Minibinder design against a bacterial Knr4/Smi1-like domain-containing protein

Target sequence: MNKKNLKIPYNYFELISKNQNNKHSAQTDQYGFELDTELNILYETEEEILEESRELPEHFPPEEAEEYADEEKVNEYDLGYITDFSKILTFGMDGAGCQFCMDFSENENEPRIIFWDDRDLRWRIIADNLENFFVLFKDEPYSYHSKE

Starting binder sequence: MSDEELLEILREVLEEFIEEYGLDPDDIERLKVSRRSKALRLLAVFKREDPEEPPKILTVSGPVVKEGIAIQVLLIVGGKAVVHEIIWRPAPER

Predicted starting complex, target first:
């Protein structure tokens, strides 16, 4: 399994770079379903993306969703659990460490955006592409370190 | 903040919410620490008295940030968060 064969579109790097300080939140995904999360950390380089992506199988083992998630599919964007991460690259995470990933499985040239949600223990498609993903984050940032 | 400091904060929050939700720490049948890149997650699975009931799962997870940390606390039953709280804790002094 070799993630080095995946080619991240150049405009994706430009978008990630432009959003490095973006801490906005999003209430809904591209398809109108609840998202309710925020941007926290975006990985800065291809090397970092590849390195973090190698850890996905260890950090998101399918047995957690297999054992504890509701078996009922919520909608057509619900992926459930993932056993093969060979076409998936993480590019960032929210404040709880839930991962935002590029999923190349359906289109090698324009990966869709998927998200692991600890709240229902499954992966979901949340945007058709990275441009549409960043558009979602329009709401005020969560305040981690503002006033106590 | 070191991973050890963050983990101690998360463990304290886990213990607080075990008590708040009326769970018994002696009922924990699995306690797992996992990494979410720069965040950590504690997952506690509580044994059930009735094997037909879904297990209760309490998770506490949070980011590694400079000042103050947002911590997500989830009580999961039947694969859904029935309690979802975001709380803040100050980072340890440097």
């Amino acid at each position: 399994m070799n993630k080095k064969n995946l080619k991240i579109p150049y405009n994706y790097f430009e978008l990630i770079s432009k959003n490095q300080n973006n801490k906005h939140s999003a209430q809904t995904d591209q398809y109108g379903f609840e998202l309710d999360t925020e941007l926290n950390i975006l990985y800065e380089t291809e090397e970092e993306i590849l390195e973090e992506s190698r850890e996905l199988p260890e950090h998101f083992p399918p047995e957690e969703a297999e054992e504890y998630a509701d078996e009922e599919k919520v909608n057509e964007y619900d992926l459930g659990y993932i056993t093969d991460f060979s076409k998936i690259l993480t590019f960032g995470m929210d404040g709880a460490g839930c991962q935002f990933c590029m999923d190349f499985s359906e289109n090698e040239n324009e990966p869709r955006i998927i998200f692991w949600d600890d709240r229902d223990l499954r992966w979901r498609i949340i945007a058709d592409n990275l441009e549409n993903f960043f558009v979602l984050f329009k709401d005020e940032p969560y305040s981690y370190h503002s006033k106590e | 903040m070191s991973d050890e400091e963050l983990l101690e904060i998360l463990r304290e929050v886990l213990e607080e919410f075990i008590e708040e939700y009326g769970l018994d720490p002696d009922d924990i049948e699995r306690l797992k620490v996992s990494r979410r890149s720069k965040a950590l997650r504690l997952l506690a699975v509580f044994k059930r008295e009735d094997p037909e009931e879904p297990p209760k799962i309490l998770t506490v997870s949070g980011p590694v940030v400079k000042e103050g940390i947002a911590i997500q606390v989830l009580l999961i039953v039947g694969g859904k968060a029935v309690v979802h709280e975001i709380i803040w804790r100050p980072a340890p002094e440097r």

All structures and binding outcomes here were predicted by computation, and none was measured.

Round 1. I76R replaced a strand 4 isoleucine that lay against the target's Leu121. The variant was a better predicted binder and became the baseline. The pose shifted, and Arg76 kept the Leu121 contact while hydrogen bonding to the target backbone at Tyr68, Asp118 and Arg119. Arginine probably suited this spot because it combines a hydrocarbon stem with a tip that can reach backbone carbonyls.

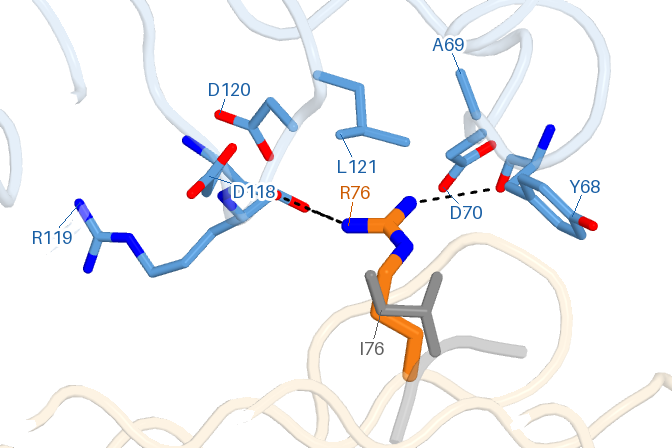
I76R beside target Tyr68, Asp118, Arg119 and Leu121, with the old side chain gray, the new one orange and target residues blue. Throughout, dashed lines are the polar contacts of just the one model drawn; the discussion ignores those that don't recur across predictions.

Round 2. W88Y changed a strand 5 tryptophan that rested on the target's Ser143. It ranked lower and was dropped. Tyr88 met target Tyr144 and made a backbone hydrogen bond with His145, but binder Ala39, Pro63 and Gln72 lost contacts. Those losses may have outweighed the gains.

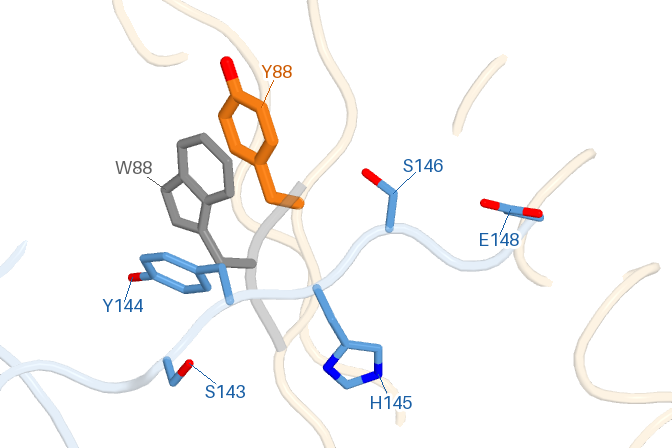
W88Y with target Ser143, Tyr144 and His145.

Round 3. L43K put a charge in strand 2, where the baseline's leucine had no consistent contact with the target. The edit was predicted to diminish binding sharply and was discarded. No reliable pose emerged, and the contacts did not explain why.

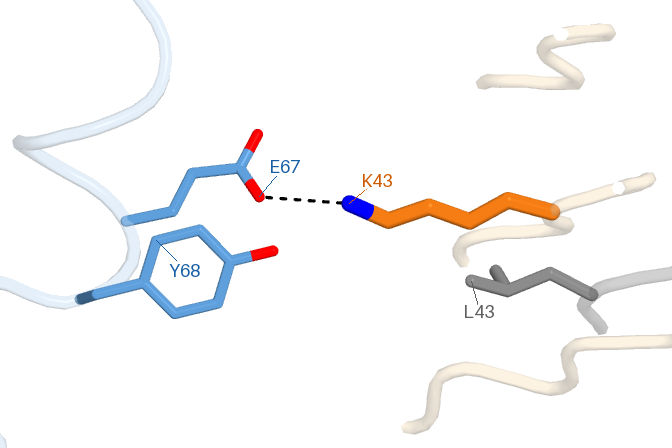
L43K near target Glu67 and Tyr68.

Round 4. A39S added a hydroxyl to a strand 2 alanine that sat against the target's Ala96. This was a much poorer predicted binder, so Ala39 stayed. The variant could not be placed with confidence. A polar group may have been costly in a snug, nonpolar contact.

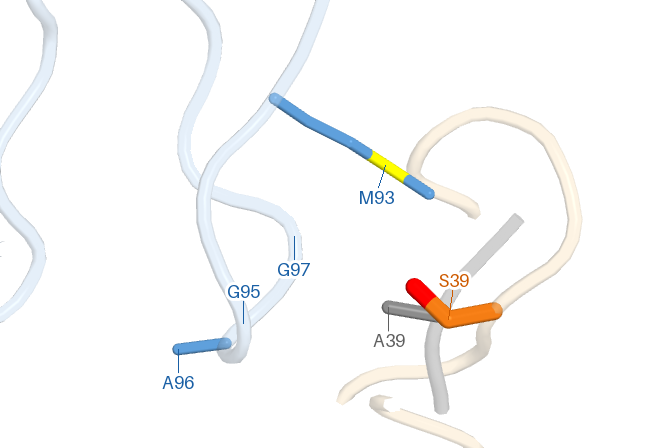
A39S with target Met93, Gly95, Ala96 and Gly97.

Round 5. K32N, Q72V and K80H came together. In strand 1, Lys32 grazed the target's Glu64. In strand 4, Gln72 hydrogen bonded to target Asp94 and touched Ala96, while Lys80 in strand 5 formed a salt bridge with target Asp70. The set was expected to enhance affinity, and all three edits entered the baseline. Asn32 brushed target Glu63, Val72 packed against Gly95 and Ala96, and His80 hydrogen bonded to Asp70. Valine plausibly fitted that small-residue surface well, though this round could not apportion the credit.

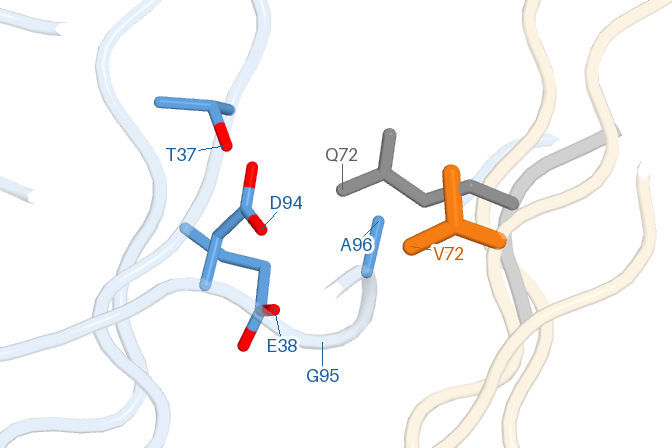
Q72V with target Asp94, Gly95 and Ala96.

Round 6. E16D, P55Q and S61L were combined. Glu16 in helix 1 had no lasting target contact, the loop residue Pro55 leaned on target Tyr68, and Ser61 in strand 3 touched target Ala96. The variant ranked far lower and was rejected. It adopted a different pose, with Asp16 still out of contact, Gln55 skimming target Arg119, and Leu61 only loosely meeting Asn40 and the stretch around Gly95. Crowding by leucine was one possible cause, but no edit was tested alone.

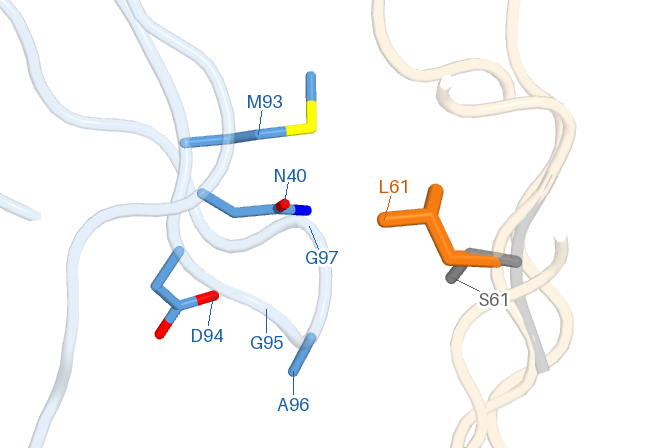
S61L with target Asn40 and Met93 through Gly97, the old binder laid onto the new pose.

Round 7. V72Q restored glutamine in place of the valine lying on the target's Gly95 and Ala96. The reversion was predicted to bind much worse, and Val72 was retained. No dependable pose was found. This suggested that valine mattered alongside Asn32 and His80, although glutamine had been tolerated before those edits.

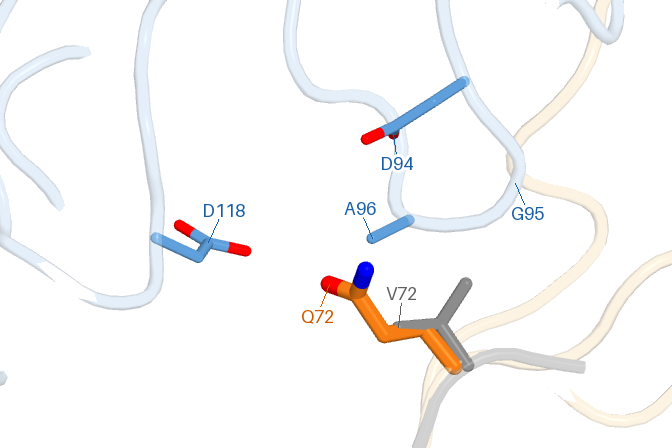
V72Q with target Asp94, Gly95 and Ala96, the variant laid onto the earlier design's pose.

Round 8. P63V replaced a strand 3 proline that contacted the target's Asn40 and Gly95. It was predicted to boost binding greatly and joined the baseline. Val63 packed on target Ile41 and Met93. Nearby, binder Val65 met target Asn22, and Lys66 and Glu67 hydrogen bonded to the target backbone at Gln20 and Asn22, respectively, while binder Arg30, Ile57 and His84 gave up contacts. Valine favors strands and has the backbone NH that proline lacks, so it may have settled the strand as well as reaching a hydrophobic patch.

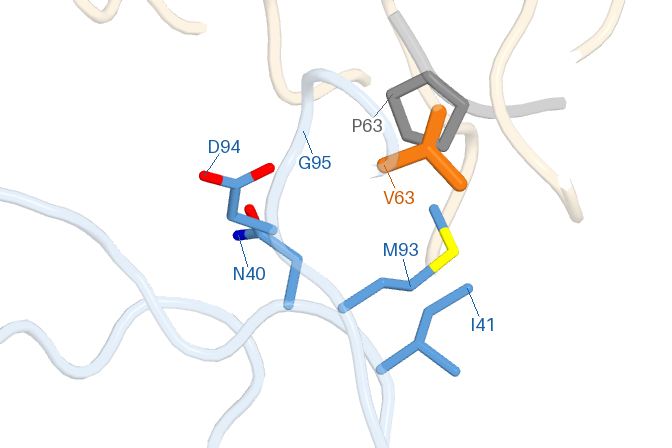
P63V with target Asn40, Ile41, Met93 and Gly95.

Round 9. G62Y, G79I and W88N were made at once. Gly62 in strand 3 shared a backbone hydrogen bond with target Gly95, and the loop residue Gly79 lightly touched target Tyr68, Arg119 and Leu121. Trp88 now lay on target Lys23 and Glu38, hydrogen bonding to the latter. The combination was expected to reduce affinity severely and was set aside. It gave no trustworthy pose. Bulk at either glycine could have obstructed a close approach, but the effects were not separable.

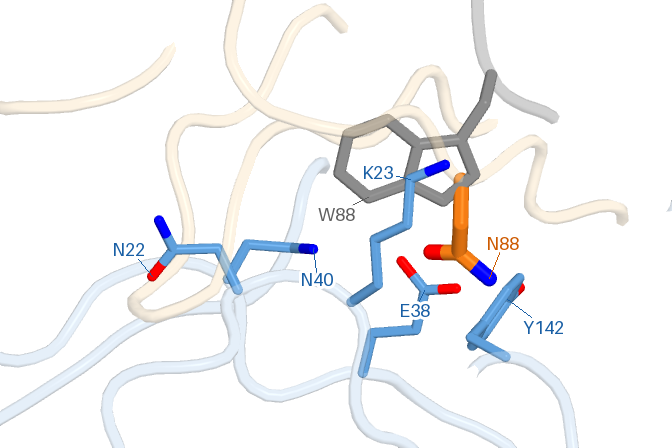
W88N with target Lys23, Glu38 and Asn40, the variant laid onto the earlier design's pose.

Round 10. L74F enlarged a strand 4 leucine that packed against the target's Asp118. The result was a poorer predicted binder, and Leu74 stayed. Phe74 touched both Asp118 and Arg119, but binder Arg41 lost its salt bridge to Asp118 and Val63 left target Ile41. The ring may have disturbed the fit around the aspartate.

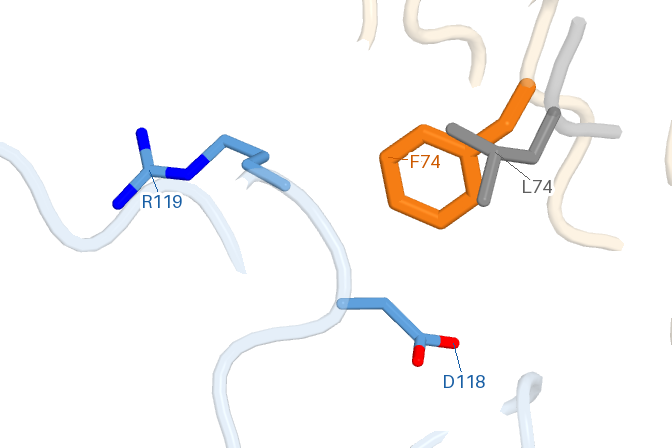
L74F with target Asp118 and Arg119.

Round 11. V65N swapped a strand 3 valine, resting on the target's Asn22 and Ile41, for a polar residue. It was predicted to bind worse and was not kept. Asn65 hydrogen bonded to target Asn40, but the binder lost the Gly62 backbone bond to Gly95, the Val63 contact with Ile41 and the Arg41 salt bridge to Asp118. Nonpolar packing on Ile41 apparently held this strand better than the new bond did.

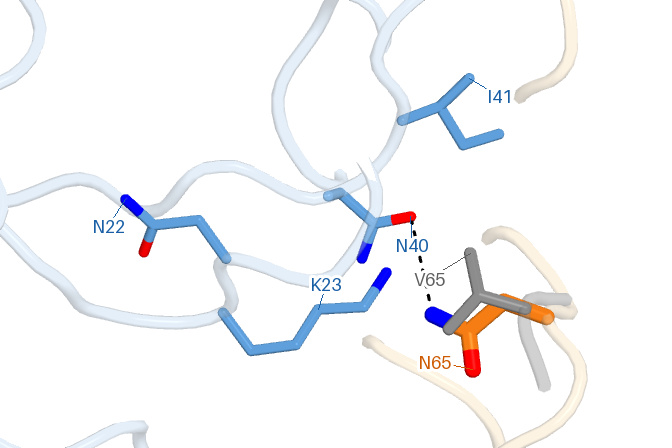
V65N with target Asn22, Asn40 and Ile41.

Round 12. K38V shortened a loop lysine that lay along the target's Ile41, Tyr43 and Met93 and formed a salt bridge with Glu48. The variant ranked much lower, leaving the baseline unchanged. The pose shifted, Val38 found no steady partner, and binder Ser37, Arg41 and Val63 lost contacts. Lysine probably served twice here, covering hydrophobic surface with its stem and pairing its charge with the glutamate.

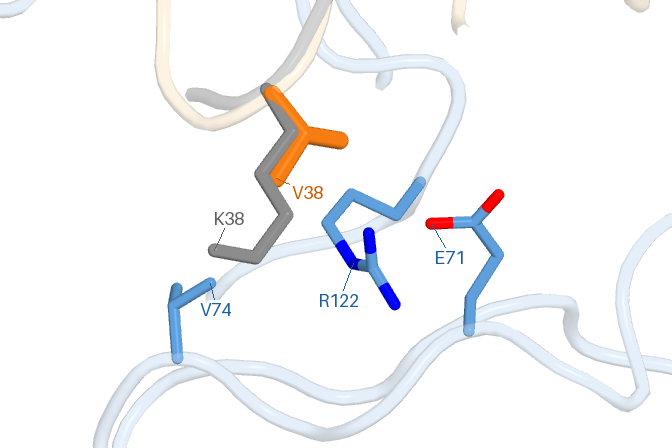
K38V with target Glu71, Val74 and Arg122, the old binder laid onto the new pose.

Round 13. S37G removed a loop side chain at a position that hydrogen bonded to the target's Tyr43 and Glu52. Predicted binding was about the same, and the baseline kept Ser37. Gly37 made only glancing contacts, while binder Arg36 gained packing and a backbone-directed hydrogen bond at target Gly97. Either these compensated or the serine's bonds contributed little.

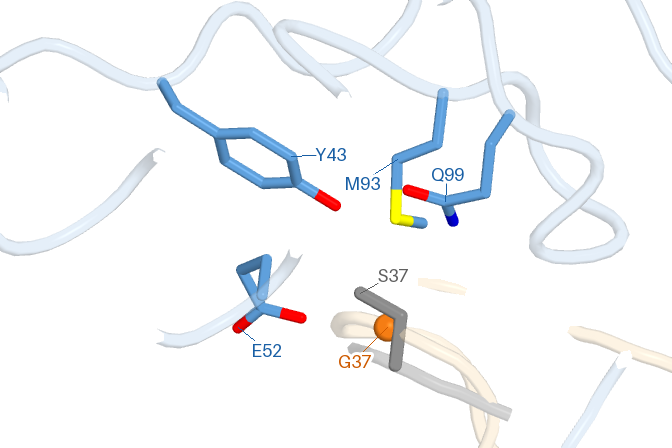
S37G with target Tyr43, Glu52, Met93 and Gln99.

Round 14. W88R replaced the tryptophan that packed on the target's Lys23 and Glu38 and hydrogen bonded to Glu38. The variant ranked roughly level with the baseline and was not adopted. Arg88 formed a salt bridge with Glu38, and both packed on and hydrogen bonded to target Tyr144. Binder Val65 and Lys66 lost their contacts, however, which may have canceled the gain.

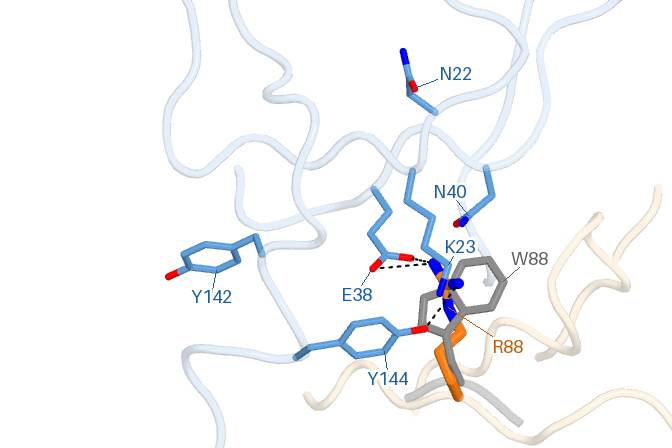
W88R with target Lys23, Glu38 and Tyr144.

Round 15. K38G, A39G and G62I were tried together. Lys38 spanned the target's Ile41, Tyr43, Met93 and Glu48, Ala39 lightly touched Met93 and Gly95 through Gly97, and Gly62 bonded to the Gly95 backbone. This was a far poorer predicted binder and was discarded. No convincing pose was obtained. Losing Lys38 might have been enough, given round 12, but the added flexibility and the bulk at position 62 were also suspects.

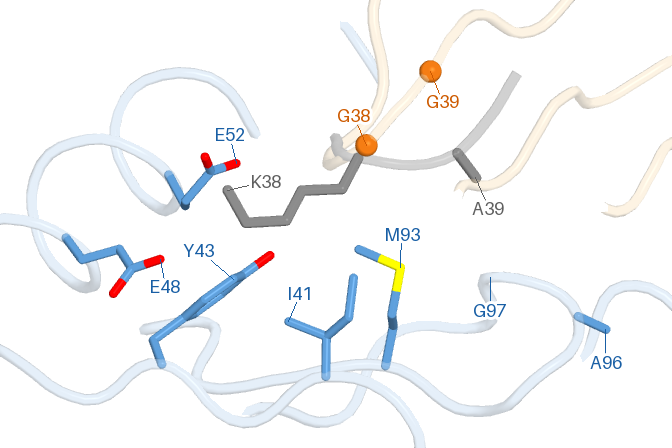
K38G and A39G with target Ile41, Tyr43, Glu48, Met93 and Ala96.

Round 16. R35Q neutralized a strand 1 arginine that only grazed the target's His59. The edit was expected to reduce affinity greatly, so Arg35 remained. The variant had no reliable pose, which so faint a contact did not explain. Longer-range attraction to this acidic target may have played a part.

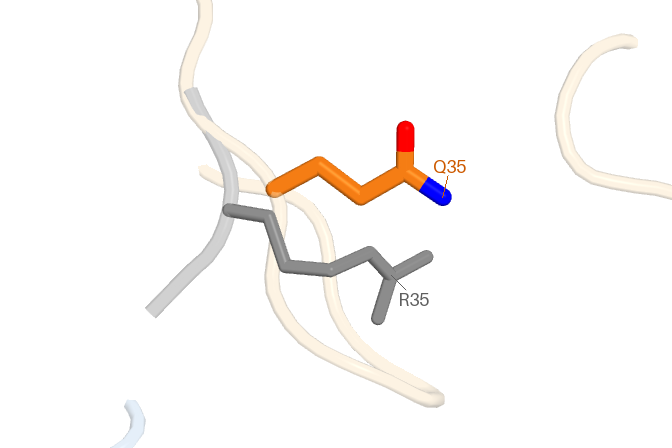
R35Q, the variant laid onto the earlier design's pose, with no target residue close enough to draw.

Round 17. R36L altered the next strand 1 arginine, which packed on the target's His59 and Phe60, hydrogen bonded to the Ala96 backbone and formed a salt bridge with Asp118. It was predicted to bind far worse and was rejected. The complex could not be modelled confidently. Leucine could offer packing but neither polar interaction, which probably accounted for the loss.

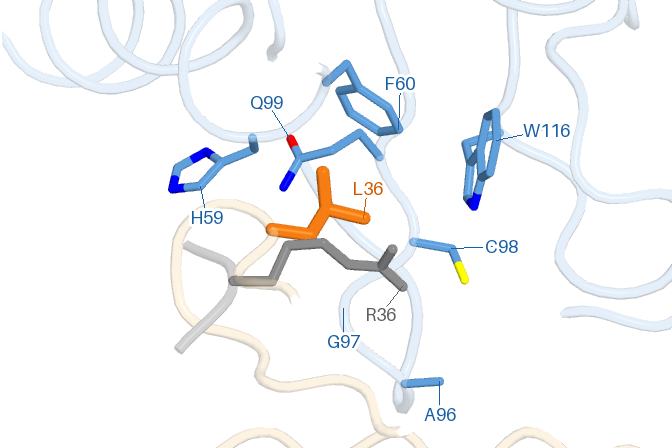
R36L with target His59, Phe60, Ala96 and Trp116.

Round 18. R36Q, S37T and L43A were combined. Arg36 engaged the target's His59, Phe60, Ala96 and Asp118, Ser37 bonded to Tyr43 and Glu52, and Leu43 by then rested on Glu64. The set ranked far lower and was dropped. In a different pose, Gln36 lay on target Trp116, Thr37 packed against His59 and hydrogen bonded to it through backbone, and Ala43 scarcely reached Asp118. Losing Arg36 was a likely contributor, in line with round 17, though the other edits could have added to it.

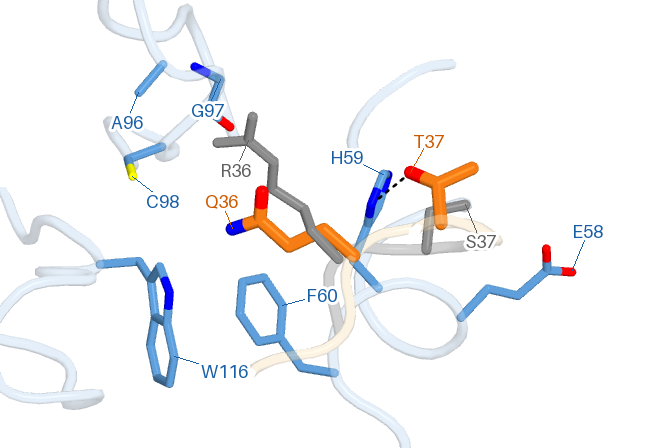
R36Q and S37T with target His59, Phe60, Ala96 and Trp116, the old binder laid onto the new pose.

The best design was the baseline from round 8, carrying K32N, P63V, Q72V, I76R and K80H. It was a far better predicted binder than the starting design, with a confidently modelled interface.

Final binder sequence: MSDEELLEILREVLEEFIEEYGLDPDDIERLNVSRRSKALRLLAVFKREDPEEPPKILTVSGVVVKEGIAIVVLLRVGGHAVVHEIIWRPAPER

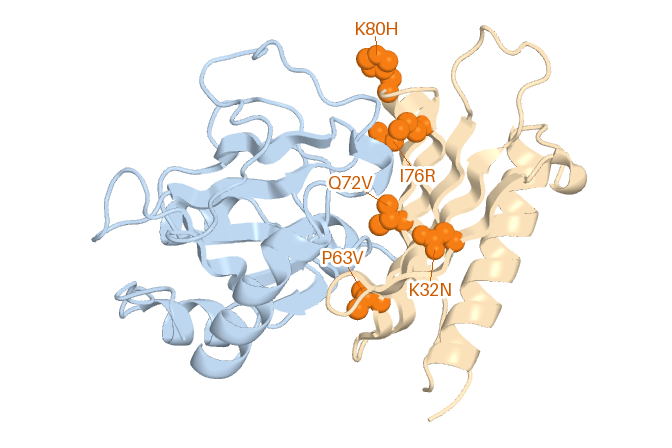
The whole final complex, with the target pale blue, the binder pale orange and the side chains that differ from the start as orange spheres.

The predictions favored compact nonpolar side chains against the target's Ile41, Met93, Gly95 and Ala96: valine at binder positions 63, 65 and 72, and alanine at 39. Around this patch they favored long, positively charged residues that could both pack and bond. Binder Arg36 reached target Phe60 and Asp118, Lys38 reached Tyr43 and Glu48, and Arg76 reached Leu121 and the Asp118 backbone. Binder Arg41, never edited, bridged target Glu64 and Asp118. Gly62 paired with the target backbone at Gly95 and seemed best left small, though it was only changed alongside other edits.

There was some latitude in the binder, with glycine at 37 and arginine at 88 roughly neutral, although tyrosine at 88 ranked lower in an earlier baseline. The predictions argued against polar replacements at 39, 65 and 72, proline at 63, phenylalanine at 74, and removing the charge at 36 or 38. They also favored keeping Arg35 and avoiding lysine at 43, even though those positions had little target contact when edited alone.